# Mutations in a nanobody designed against a PB1 domain-containing protein

The target was a PB1 domain-containing protein from Physalacriaceae, possibly represented by a single domain: MSTDTDTTATSTSTTDAPKPKYIIAFKGVKRVFLQWPDVADYDALFITLNQHFPEIKPEYKDSYAIQTNDLDICGGIYVDIPRELWGNMGAQISRIRIMDKRESFFVVVLLGLKFYQILMNIEY

The starting nanobody, numbered sequentially along its chain, was: QVQLVESGGGLVQAGGSLRLSCAASGSISSIIGMGWYRQAPGKQRELVAAIYHSGITNYADSVKGRFTISRDNAKNTVYLQMNSLKPGDTAVYYCNLKLLRGGLRAEYWGQGTQVTVSS

Predicted complex (target, then binder):
């Protein structure tokens, strides 16, 4: 009998759980930890993302999709998180991918031009 | 329960300065952002300045270089120093508080304080 009286005093607060939450954000191969309170506002997210990914300009945030696969309903597939849902859904996930919508479009256009060029050569 | 008390508004001549204050009281949990929005008659409410949990700030382009937002975390109070005021800054200024409560985002607004800039 010796040591048992301290546990109730130190951990019984039922106010906000102060445990820090991190989200891994990535674009391509680069990954960074973000603290959830720092990015829980959608505008703060993009200002913070710009500090780590300089190509992500906050004034062009609509050119990017924020995606996650970290919910069971995603089925392992990355799904867009709309701006309106960020504050609630971000609280439930630990991983986001930043997709540049313009890069996806640009790659498709370049592949299409390459196939067209090949077809023109073959036809001759 | 959360209350926001704004102060520091009023009438000022163009080129003058005002300092707004907003104190949050009540059940304050994890604050993720505080700031000001403004609304002129017949216009939509627009962001003026915000300061976020990390200390990162966000300003409307129309006020950059003239307005400065700051905070006192011990008092849950945010300040807006407004310099070089123009008649176009005339509006009701509303304090805004965003916080996490049980992991969910909640948002609160003050009643507003009138700022009038005379030419």

Every structure and binding outcome here came from computation, and none from measurement.

## Ile56Leu

The first trial, Ile56Leu in CDR2, was expected to hurt binding relative to the starting design, which remained the baseline. Isoleucine had rested against the target's helical Ile47 and Thr48, whereas the variant could not be placed reliably. Leucine is similarly hydrophobic but branches farther from the backbone, suggesting that shape mattered here.

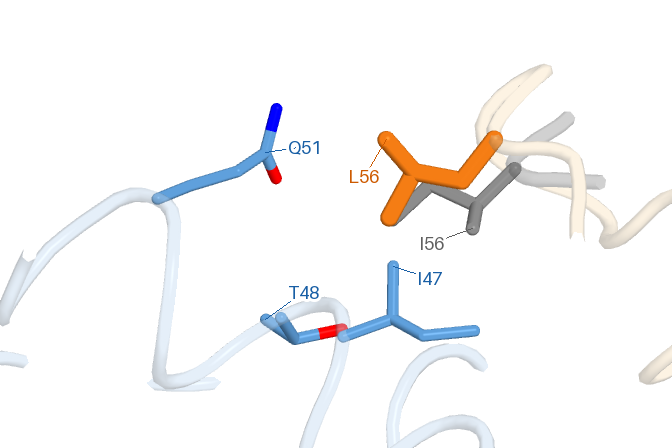
Ile56Leu beside target Ile47, Thr48 and Gln51, with the old side chain in gray, the new one in orange and target residues in blue. These views use one predicted model apiece and draw its polar contacts as dashes; the text goes by what most predictions agree on, which may be fewer bonds.

## Ser54Glu

Ser54Glu, also in CDR2, was predicted to hurt severely and was discarded. Serine had lain against target Asp38, and with glutamate no dependable binding mode emerged. A longer, negatively charged side chain was probably ill suited to a spot so close to an aspartate.

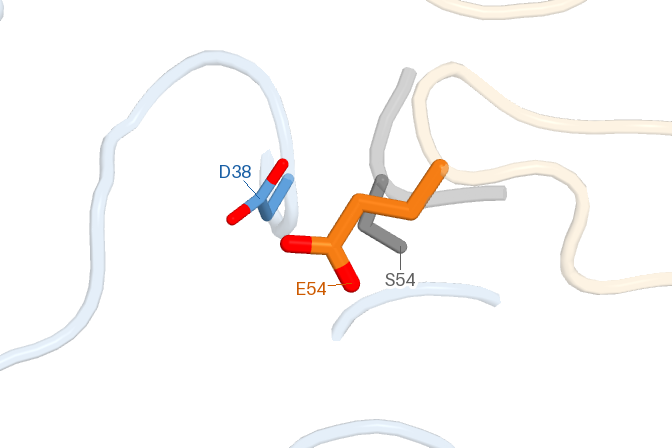
Ser54Glu next to target Asp38.

## Ile56Gln

A large loss was expected from Ile56Gln, so the baseline stood. The packing on target Ile47 and Thr48 gave way to an uncertain pose. Glutamine fared worse than leucine, plausibly because a polar amide is a poor cover for a largely nonpolar patch.

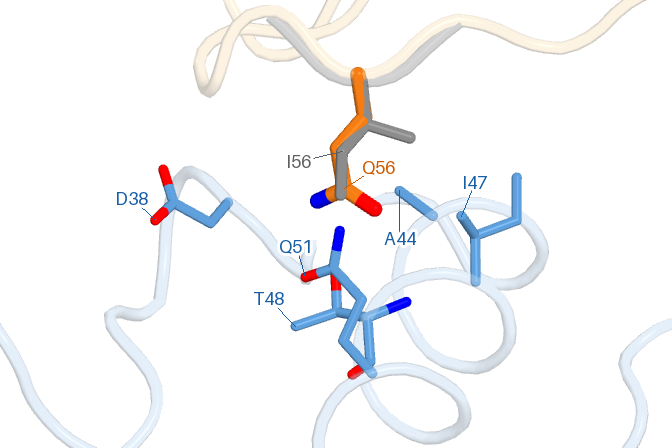
Ile56Gln laid onto the earlier design's pose, near target Ala44, Ile47, Thr48 and Gln51.

## Ser29Tyr

Ser29Tyr in CDR1 was expected to make little difference and was not kept. Serine only grazed target Asp16, and tyrosine found no lasting partner, so the position appeared to be peripheral.

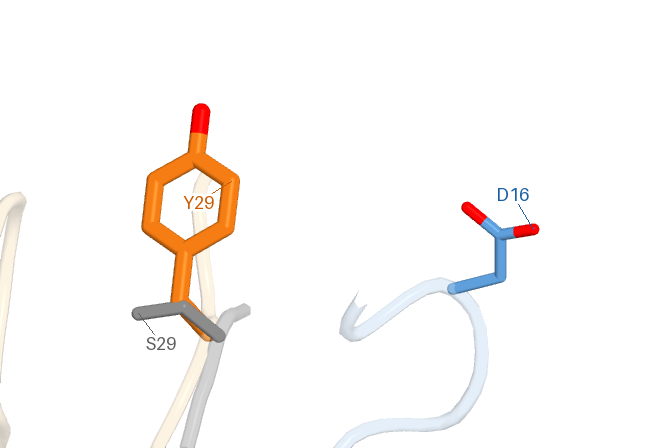
Ser29Tyr with target Asp16.

## Asn58Ala

Shortening a CDR2 side chain through Asn58Ala was expected to hurt, and asparagine stayed. It had leaned on target Ile47, while the alanine variant had no trustworthy pose. A methyl group may have been too short to maintain that contact.

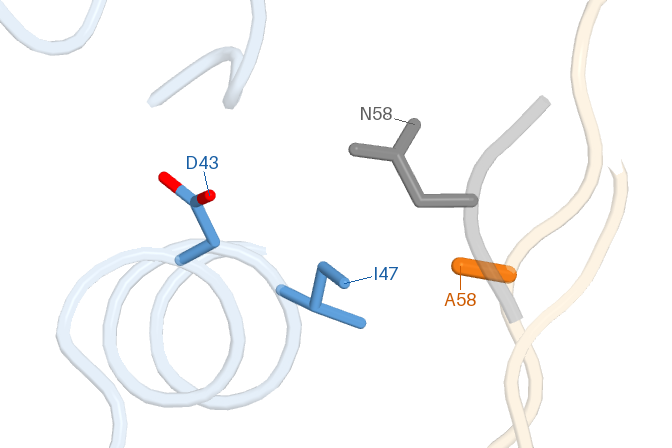
Asn58Ala near target Asp43 and Ile47.

## Ser30Glu

Ser30Glu in CDR1 was expected to help, and the variant became the baseline. Where serine had merely brushed target Asp16, glutamate packed on target Pro37. The nanobody also shifted, bringing its CDR3 residue Leu100 onto target Ala40. No salt bridge appeared, so the benefit may have come from glutamate's reach and the adjusted seating rather than its charge.

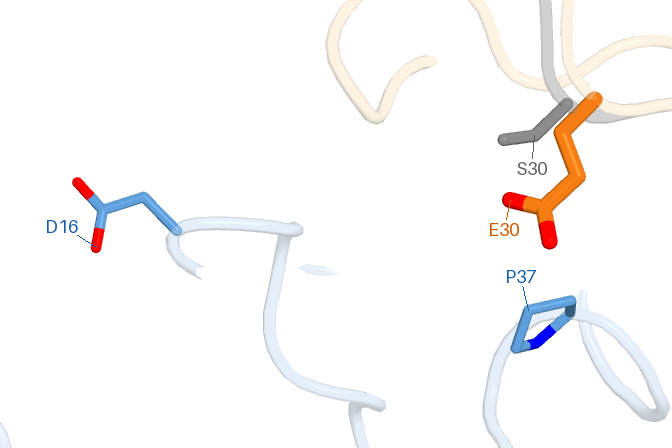
Ser30Glu with target Asp16 and Pro37.

## Tyr52Asp

On the new baseline, Tyr52Asp in CDR2 was predicted to hurt badly and was rejected. Tyrosine had spanned the target's loop residue Asp41 and its helical Ala44 and Ile47, but the aspartate variant had no credible placement. Removing a broad ring and adding negative charge near Asp41 could both have contributed.

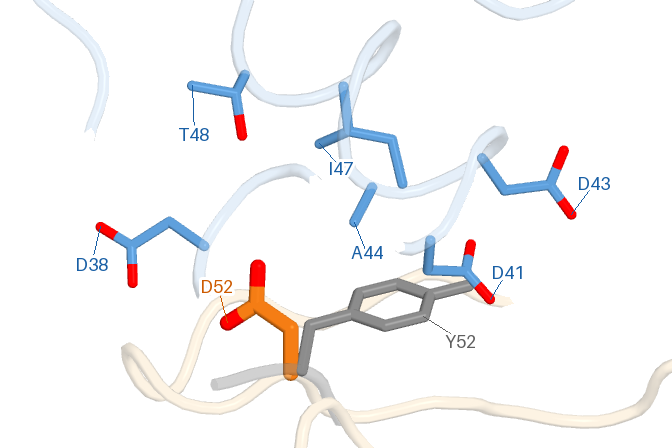
Tyr52Asp laid onto the earlier design's pose, among target Asp41, Asp43, Ala44 and Ile47.

## Tyr52His

Tyr52His was likewise expected to do great harm, leaving the baseline unchanged. No reliable pose replaced tyrosine's packing on target Asp41, Ala44 and Ile47. Histidine is aromatic but smaller and more polar, so a ring alone seemed insufficient.

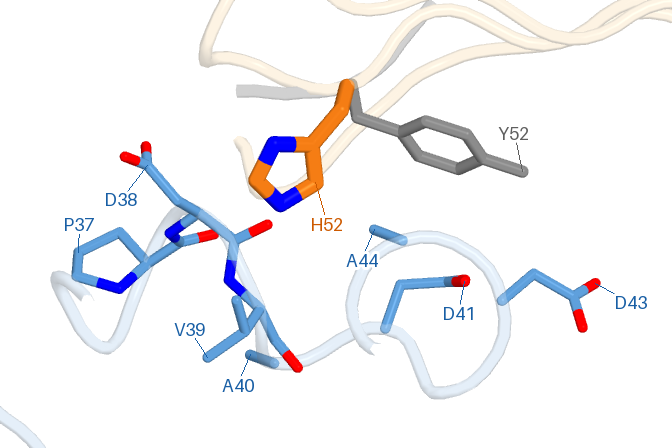
Tyr52His laid onto the earlier design's pose, near target Asp38, Asp41 and Ala44.

## Asn58Tyr

The Asn58Tyr mutation was expected to hurt and was dropped. Tyrosine kept asparagine's contact with target Ile47 and reached target Pro58, but the pose moved. The nanobody's Tyr52, Ser54 and Ile56 lost their packing on target Asp41, Asp38 and Ile47, respectively, and its Asp61 approached the like-charged target Glu59. These costs apparently outweighed new packing by the nanobody's Lys98 and Arg105 on target Asp41.

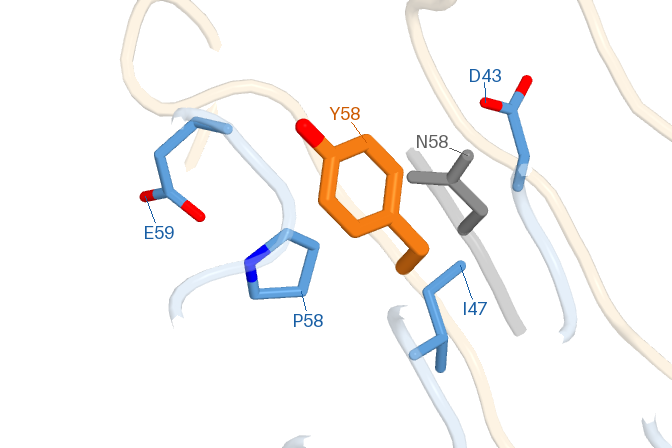
Asn58Tyr with target Asp43, Ile47, Pro58 and Glu59.

## Tyr52Trp

Tyr52Trp was expected to hurt, though less than aspartate or histidine, and tyrosine was retained. Tryptophan still covered target Asp41, Ala44 and Ile47, but the nanobody shifted. Its Lys98 and Arg105 gained packing on target Asp41, and its Gly103 backbone hydrogen-bonded to target Trp36. Meanwhile, its Ser54 left target Asp38 and its Leu100 left target Ala40. The larger ring seemed to serve locally while disturbing the surrounding fit.

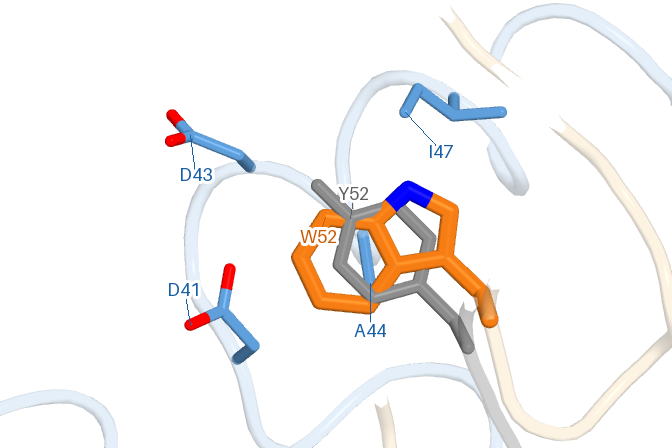
Tyr52Trp against target Asp41, Asp43, Ala44 and Ile47.

## Tyr52Lys

The prediction for Tyr52Lys was that it would hurt greatly, and it was set aside. With tyrosine's packing on target Asp41, Ala44 and Ile47 removed, the binding mode became uncertain. A positive charge might have suited the nearby aspartates, but it apparently could not replace a flat aromatic surface.

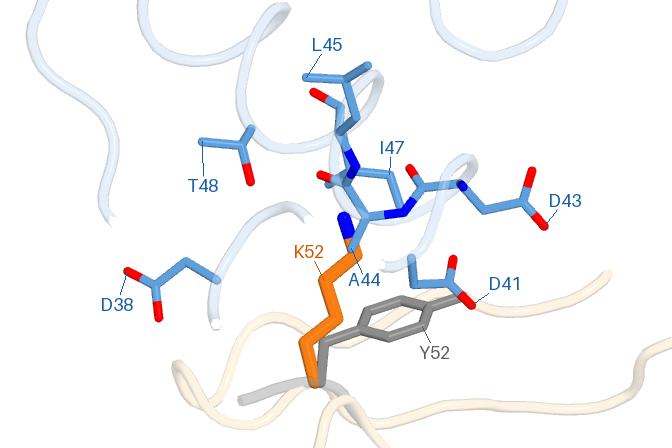
Tyr52Lys laid onto the earlier design's pose, among target Asp38, Asp41, Asp43, Ala44 and Ile47.

## Ser54Arg

Ser54Arg was expected to hurt, so serine remained. Arginine preserved the packing on target Asp38, formed a salt bridge with it and hydrogen-bonded to target Gln35. As the pose shifted, the nanobody's Gly103 backbone bonded to target Trp36, but its Leu100 lost target Ala40. Arginine did less harm than glutamate had earlier, consistent with its complementary charge, yet its bulk may have compromised the overall fit.

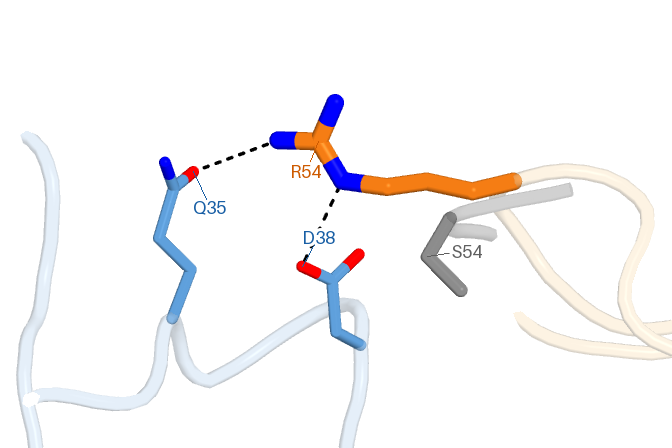
Ser54Arg with target Gln35 and Asp38.

## Ile56Leu in the presence of Glu30

Repeated on the Glu30 baseline, Ile56Leu was again expected to hurt and was not adopted. Isoleucine here touched target Ile47, while leucine, in a shifted pose, also reached Thr48 and Gln51. The wider contacts did not explain the loss.

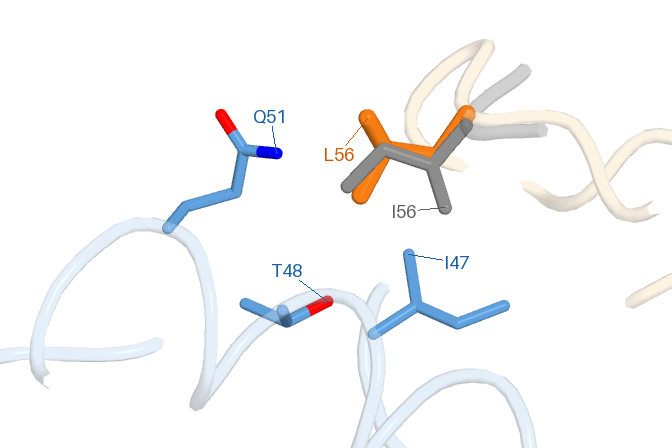
Ile56Leu beside target Ile47, Thr48 and Gln51.

## Ile32Tyr

Ile32Tyr in CDR1 was expected to help greatly, and Ser30Glu/Ile32Tyr became the baseline. Isoleucine had touched only target Ala40, whereas tyrosine extended across Pro37, Ala40 and Asp41. Aromatic rings pack well against proline and alanine, and tyrosine's polar tip is compatible with an acidic neighbour, which may explain the gain.

The pose adjusted as well. The backbones of the nanobody's Ser54 and Gly103 hydrogen-bonded to target Asp38 and Trp36, respectively, and its Arg105 bonded to the backbone of target Ala40. These bonds probably helped offset the departure of its Leu100 from target Ala40 and its Leu104 from target Asn88.

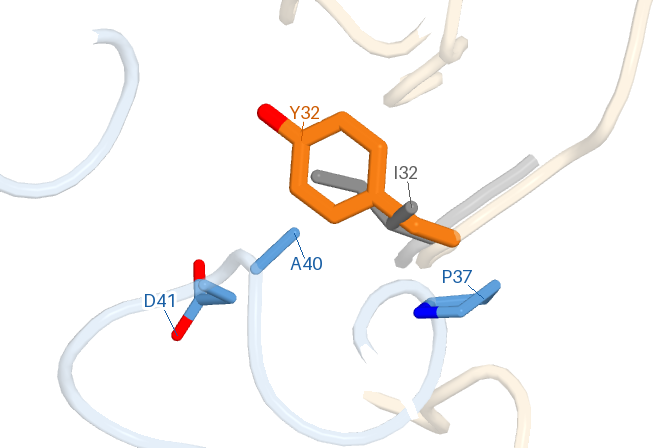
Ile32Tyr against target Pro37, Ala40 and Asp41.

## Ser54Val

Ser54Val was expected to hurt substantially, and the baseline was kept. Valine still packed on target Asp38 but lacked the backbone hydrogen bond that serine had made to it, and the nanobody's Ile56 lost target Ala44. Taken with glutamate and arginine, this suggested that the position needed a small, polar residue.

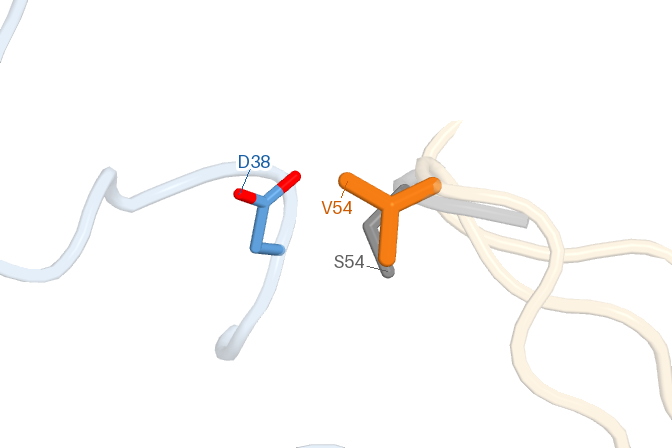
Ser54Val next to target Asp38.

## Asn58Arg

Asn58Arg was predicted to hurt and was not carried forward. Arginine maintained asparagine's packing on target Ile47 and added packing and a salt bridge with target Asp43. The contacts offered no clear reason for the decline, although exposed salt bridges often contribute little because water competes for both charges.

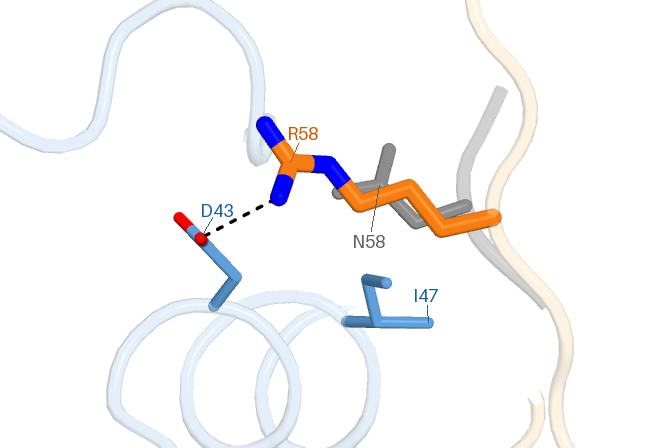
Asn58Arg with target Asp43 and Ile47.

## Tyr52Met

With Tyr52Met, binding was expected to be badly hurt, so tyrosine stayed. It had packed on target Asp41 and Ala44, whereas methionine met Asp38, Ala44 and Ile47 in a shifted pose. The nanobody's Tyr32 gained a hydrogen bond to target Asp41, and its Leu47 and Ala50 reached target Ile47. However, its Glu30 left target Pro37, its His53 lost a hydrogen bond to target Asp38, and its Ser54 stopped packing there. A flexible hydrophobic chain seemed unable to hold the arrangement that the ring had supported.

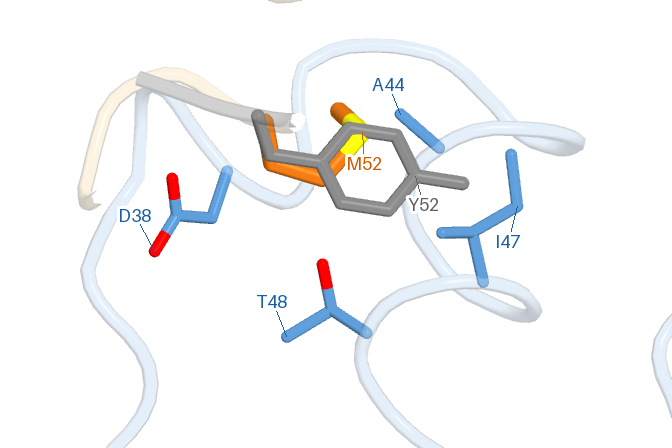
Tyr52Met with the old binder laid onto the new pose, near target Asp38, Ala44, Ile47 and Thr48.

## The resulting design

The best design was Ser30Glu/Ile32Tyr, which had a confidently modelled interface and was expected to bind far better than the starting nanobody.

Its sequence was: QVQLVESGGGLVQAGGSLRLSCAASGSISEIYGMGWYRQAPGKQRELVAAIYHSGITNYADSVKGRFTISRDNAKNTVYLQMNSLKPGDTAVYYCNLKLLRGGLRAEYWGQGTQVTVSS

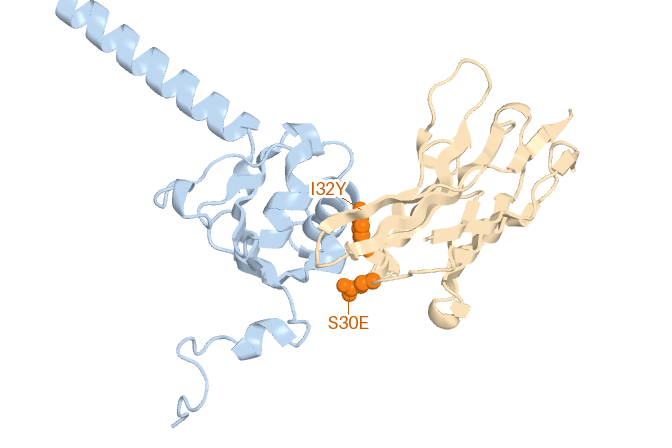
The whole final complex, with the target in pale blue, the nanobody in pale orange and the side chains changed by Ser30Glu/Ile32Tyr as orange spheres.

## What the predictions favored

The modelled interface centred on the target's mostly helical, acidic stretch from Trp36 to Ile47. In CDR1, the predictions favored tyrosine at position 32 to cover target Pro37, Ala40 and Asp41, and a side chain at position 30 long enough to reach Pro37, as glutamate was. In CDR2, they favored tyrosine at 52 over target Asp41 and Ala44, a small serine at 54 beside Asp38, a branched isoleucine at 56 on Ala44 and Ile47, and a medium-sized asparagine at 58 against Ile47.

Other nanobody contacts were never tested by mutation. His53 packed on target Pro37 and hydrogen-bonded to Asp38, Lys98 formed a salt bridge with Asp41, and Leu100 rested on Pro37. The Gly103 backbone bonded to target Trp36, while Arg105 bonded to the Ala40 backbone and packed on Ala40 and Gly87.

The predictions argued against every replacement tried at nanobody positions 52, 54, 56 and 58, most strongly against giving up a large aromatic ring at 52, placing glutamate or valine at 54, or placing glutamine at 56. Despite the target's acidic surface, adding positive charge to CDR2 was never expected to help, even when a salt bridge formed. Overall, they favored broader CDR1 packing around target Pro37 and Ala40, with the CDR2 sequence left intact.